Student: The target is a glycoside hydrolase from Desulfonema ishimotonii.

Target sequence: MAREISSQEISPPLPAASAQQSPDTVSDAAASIAPYFRKMGIRLDGTENLRLLQAIAQWMGTPYQWGGCSPYGIDCSCLVKFIYETVYGISLHRTSVTMFENDLTPVPPEELREGDVLSFDTKGSGISHVGIYLKANRFVHASLSRGVMISSLDQSYFKKRFISGGRVVRHPAIRLASLSLGELVIVNP

Starting minibinder: QMSEEELLKFHQSLYAVLMLQWIQENGGSINPEEGKKMLKAMKARYKNMMEYYKEEEEEEEEE

Tutor: All structures and mutation effects here are computed predictions, not measurements.

Student: Would L7F make the binder better?

Tutor: Probably, yes. In the binder's first helix, Leu7 rests against the target's Tyr36 and Lys39. The larger phenylalanine keeps both and also reaches Met40, which may give it the edge over leucine. This design becomes the reference, the best so far, on which further mutations are made.

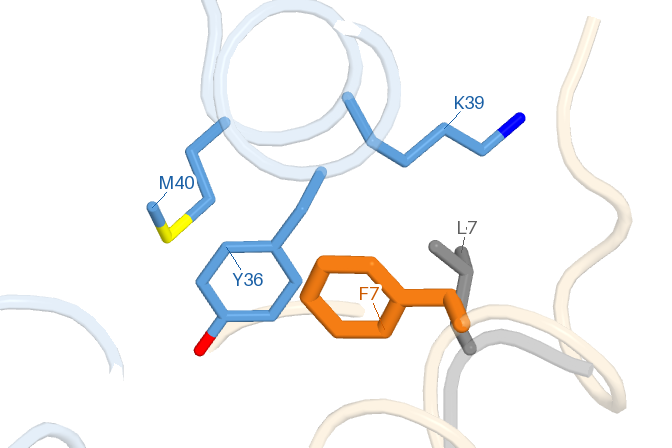
L7F beside target Tyr36, Lys39 and Met40, with the old binder overlaid on the new pose, the old side chain gray, the new one orange and target residues blue. In every panel, a dashed line is a polar contact in that particular model; the text counts only contacts that most of the models share.

Student: True or false: compared with the reference, combining L14S, L18V and N48S changes binding very little.

Tutor: False; predicted binding deteriorates sharply, so the reference stays. Shortening the two first-helix leucines loses target Ala57 and Trp59. In the second helix, Ser48 keeps asparagine's hydrogen bond to the backbone of target Arg146 but loses the one to Gly61, and the binder shifts. Lost nonpolar packing and lost hydrogen bonding could both matter, so no single mutation takes the blame.

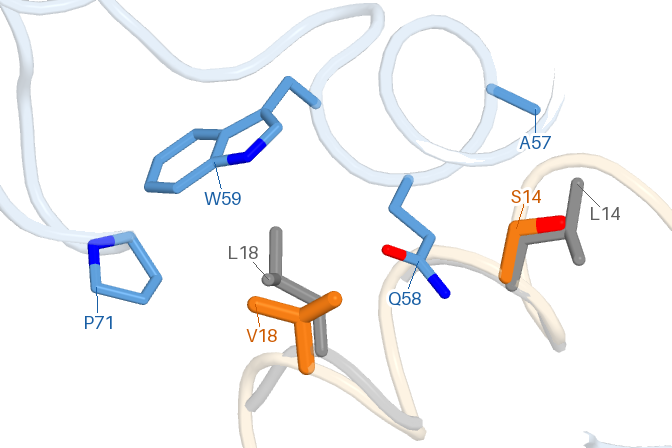
L18V and L14S with target Ala57, Gln58, Trp59 and Pro71.

Student: Does the design with L18F, M49Y and Y53L bind more tightly or more loosely than the reference?

Tutor: Neither; it is predicted to bind about as well, and is not kept. Phe18 meets the same target residues as leucine. In the second helix, Tyr49 gives up target Met60 and Gly61, while Leu53 loses a hydrogen bond to target Lys39 and only grazes it. The binder moves and its Glu4 forms a salt bridge with that lysine, perhaps offsetting the losses.

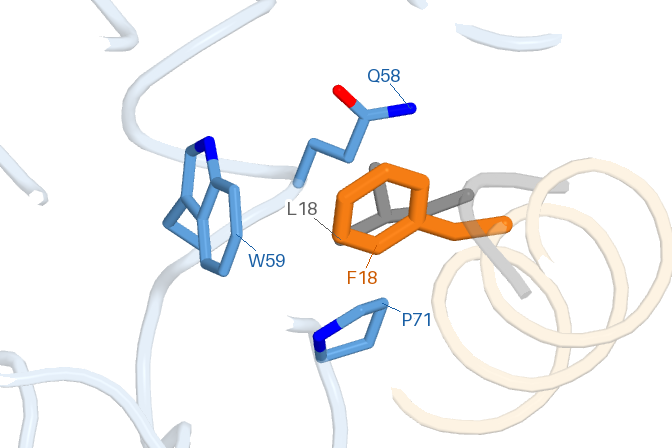
L18F with target Gln58, Trp59 and Pro71.

Student: Would M49Y alone make the binder better?

Tutor: Probably not; it looks worse. Flexible Met49 lies against target Met60 and Gly61, whereas tyrosine finds no lasting contact and the pose changes. The rigid ring may fit poorly here, which suggests that its companion mutations compensated in the previous design. Met49 stays.

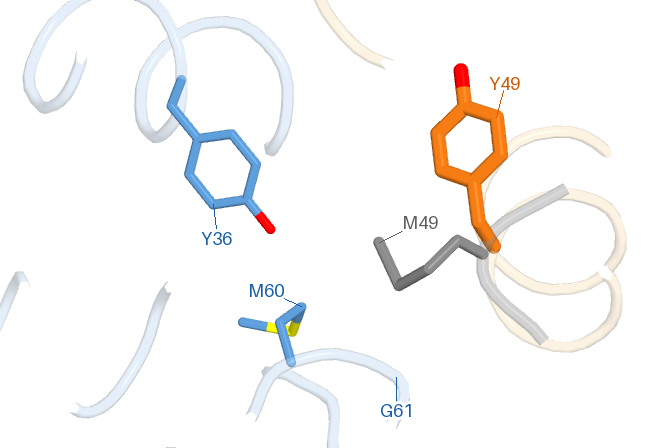
M49Y with target Tyr36, Met60 and Gly61.

Student: True or false: L39Y changes binding very little.

Tutor: True, by the predictions. Neither leucine nor tyrosine at this second-helix position touches the target consistently, so the added ring seems to have little to offer. The reference is unchanged.

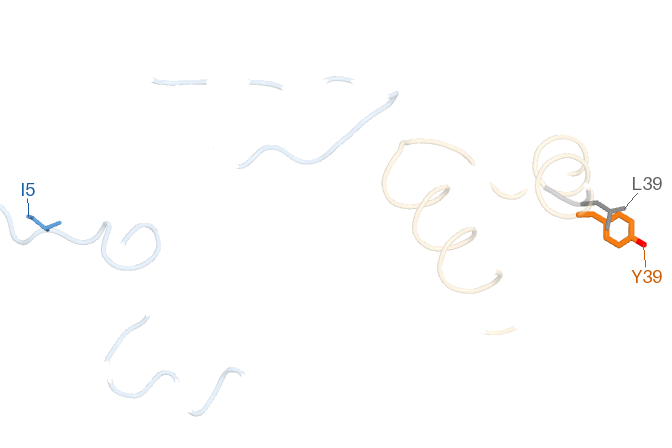
L39Y with target Ile5.

Student: Does K43Q make binding tighter or looser?

Tutor: Neither; the expected binding is about the same. Position 43, also in the second helix, has no stable partner on the target before or after, which may be why removing its charge matters little. The mutation is dropped.

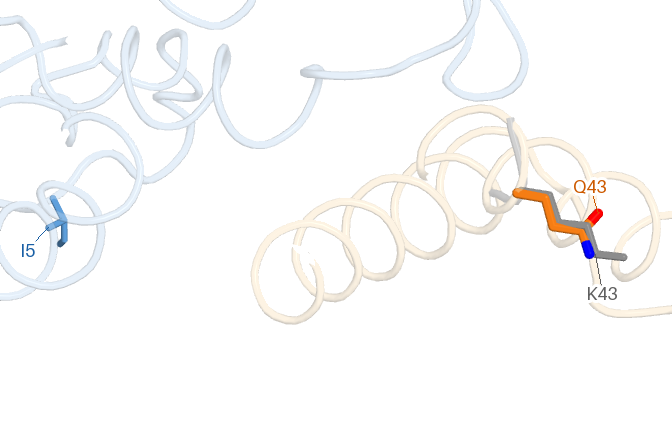
K43Q with target Ile5.

Student: Would V17Q, Y52Q and E56L together improve the binder?

Tutor: Probably, yes. In the second helix, Tyr52 lies against target Met40 and Met149. Gln52 keeps the latter and hydrogen-bonds to the target backbone at Arg146 and Val148, a job that suits an amide. Leu56 covers target Lys39 and Met40, where glutamate made no lasting contact. Gln17, like valine, only brushes target Gln58. The pose shifts, and binder Asn48 loses its bond to Arg146. The credit cannot be divided, and all three mutations enter the new reference.

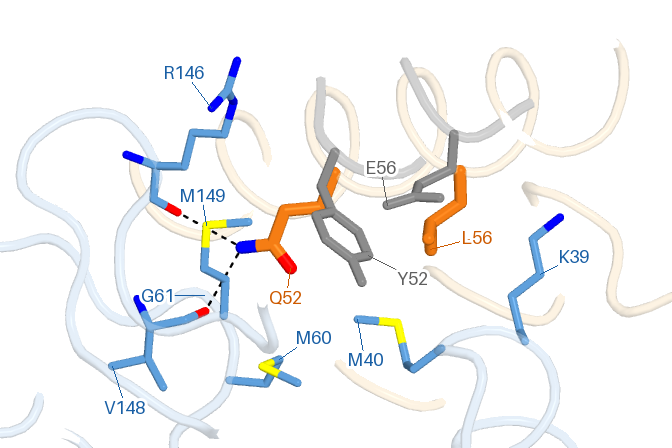
Y52Q and E56L with target residues including Lys39, Met40, Arg146, Val148 and Met149.

Student: True or false: against this new reference, Y53F makes little difference.

Tutor: False; modelled binding deteriorates, and Tyr53 stays. Both rings lean on target Lys39, but without the hydroxyl, binder Leu56 loses touch with that lysine and binder Glu60 loses its salt bridge to it. Leu14 also leaves target Gln58. The hydroxyl may help hold the lysine where other side chains can reach it.

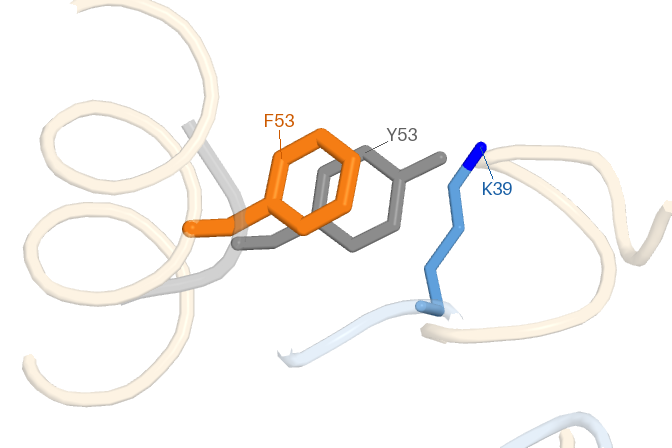
Y53F with target Lys39.

Student: Does the N48F design bind more tightly or more loosely?

Tutor: More loosely, according to the prediction, so it is set aside. Phenylalanine still touches target Gly61, but its ring cannot make asparagine's hydrogen bond to that backbone, and the contact with Arg146 goes. The binder shifts, also losing contacts with target Thr62, Pro63 and Tyr72. Bulk seems a poor substitute for a well-placed amide.

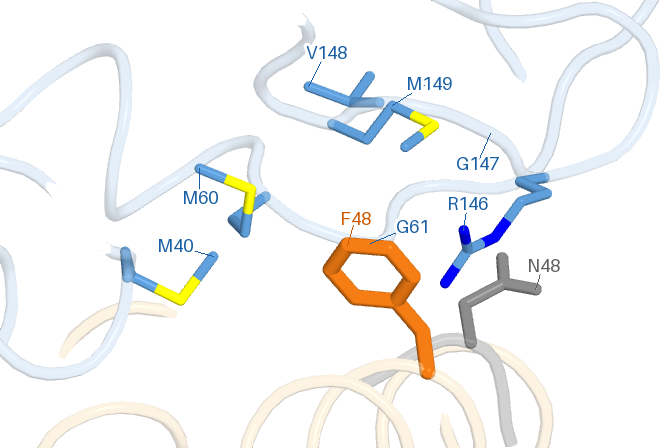
N48F with target residues including Met60, Gly61, Arg146 and Val148.

Student: Would F7S make the binder better?

Tutor: Probably not; it looks unchanged. Serine gives up the ring's contacts with target Tyr36, Lys39 and Met40, but hydrogen-bonds to the backbone of target Ser32 in a shifted pose. Binder Glu4 also gains a salt bridge to Lys39. This end of the binder apparently has more than one workable arrangement. The reference keeps Phe7.

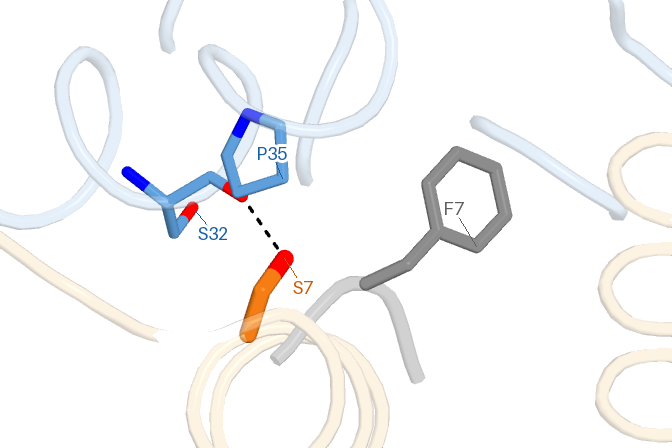
F7S with target Ser32 and Pro35, the old binder overlaid on the new pose.

Student: True or false: M38Q changes binding very little.

Tutor: False; binding is predicted to weaken. Met38, in the second helix, only skims target Tyr72, while glutamine sits against it and adds a hydrogen bond. Elsewhere, though, binder Tyr15 loses its packing against target Thr62 and Pro71, and Phe7 parts from target Lys39. Those losses may outweigh the local gain, and Met38 is retained.

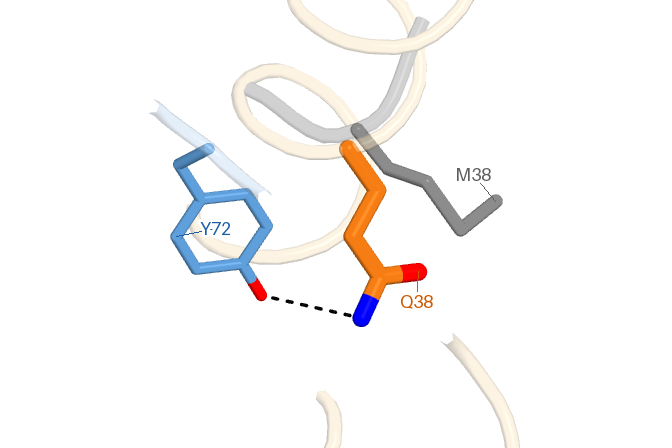
M38Q with target Tyr72.

Student: Is binding tighter or looser with N48D?

Tutor: Far looser in the prediction, so Asn48 remains. Aspartate has nearly the same shape, but it is charged and lacks the amide's hydrogen bond donor. It holds no stable contact with target Gly61 or Arg146, and as the pose changes, binder Glu34, Lys37 and Ala41 all lose target Tyr72. This site probably needs a neutral group that can donate to the backbone.

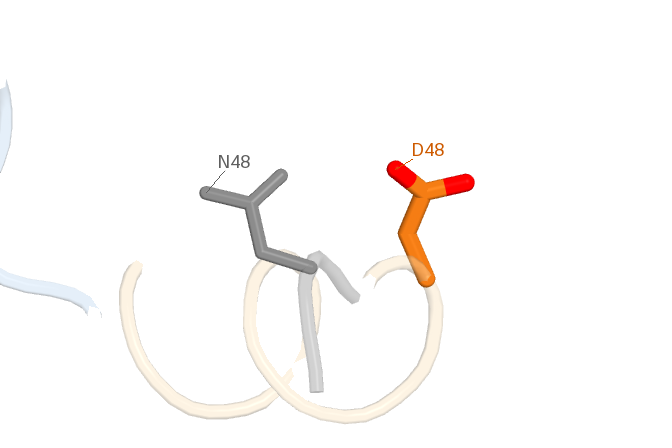
N48D, with the old binder overlaid on the new pose and no target residue near enough to draw.

Student: Would R45S make the binder better?

Tutor: Probably, yes, and by a large margin. Arg45, in the second helix, touches target Gly61 and hydrogen-bonds to the backbone of Met60. Serine keeps only the Gly61 contact. Binder His11 now bonds to that Met60 backbone and leaves target Tyr36, which binder Leu14 picks up. Removing the long arginine may let the first helix settle more favorably. This design becomes the reference.

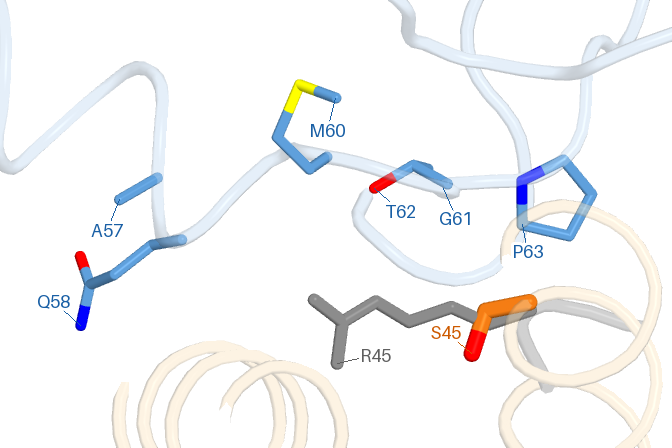
R45S with target residues including Ala57, Gln58, Met60 and Gly61.

Student: True or false: W22H changes binding very little.

Tutor: True, as modelled. Trp22, in the first helix, spans target Ser70, Pro71 and Phe82. The smaller histidine keeps Pro71 and trades the others for Tyr72, so either ring seems able to cover this patch. Trp22 stays.

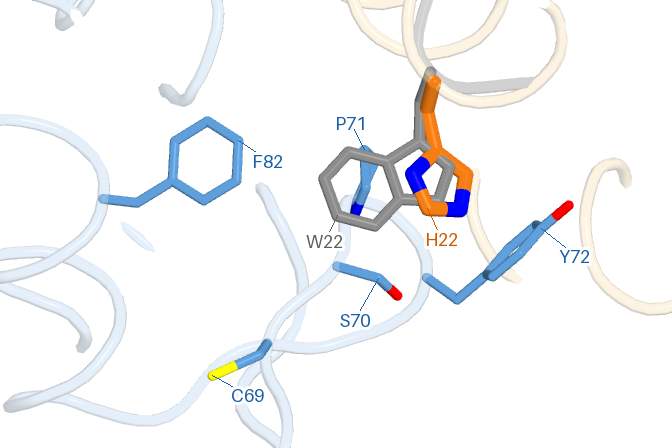
W22H with target Cys69, Ser70, Pro71, Tyr72 and Phe82.

Student: Does Q21K bind more tightly or more loosely than the reference?

Tutor: Neither; it is expected to bind about as well, and is not adopted. Gln21, in the first helix, hardly reaches target Gln58, and lysine finds no regular partner, so there is probably little to lose or gain.

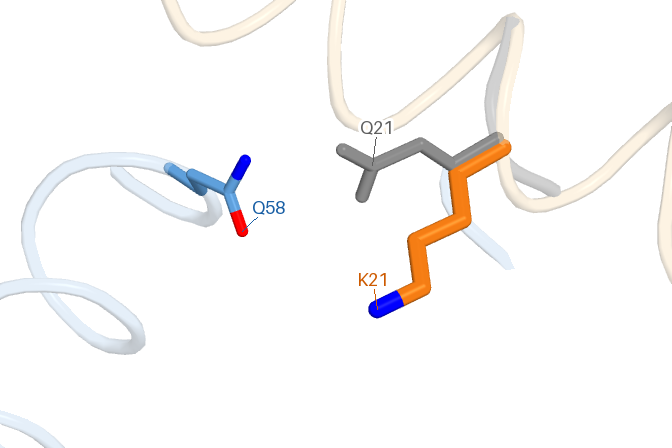
Q21K with target Gln58.

Student: Which design is best overall?

Tutor: The one carrying L7F, V17Q, R45S, Y52Q and E56L. It is predicted to be far better than the start, and its interface is modelled with confidence.

Final sequence: QMSEEEFLKFHQSLYAQLMLQWIQENGGSINPEEGKKMLKAMKASYKNMMEQYKELEEEEEEE

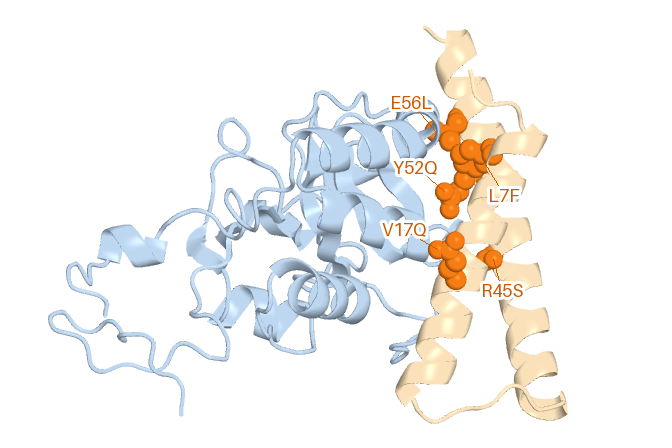
The final complex, with the target pale blue, the binder pale orange and side chains that differ from the start as orange spheres.

Student: What does this target want from a binder?

Tutor: On the first helix, the predictions favor a largely nonpolar face. Leu14 and Leu18 cover the target's Ala57 to Trp59, and Tyr15, Met19 and a ring at 22 surround target Pro71. Phenylalanine beats leucine at 7, although serine does about as well in a later design.

Against the target's backbone, they favor uncharged polar side chains: Asn48 bonding to Gly61, and a small serine at 45, with His11 bonding to target Met60. Gln52 at target Arg146 and Val148, and Leu56 over target Lys39 and Met40, are supported only as a group with Gln17. Tyr53 helps flank that lysine, and the binder's glutamates pair with it and with Arg146.

The predictions argue against aspartate or phenylalanine at 48, shrinking 14, 18 and 48 together, tyrosine alone in place of Met49, glutamine in place of Met38, and removing the hydroxyl of Tyr53.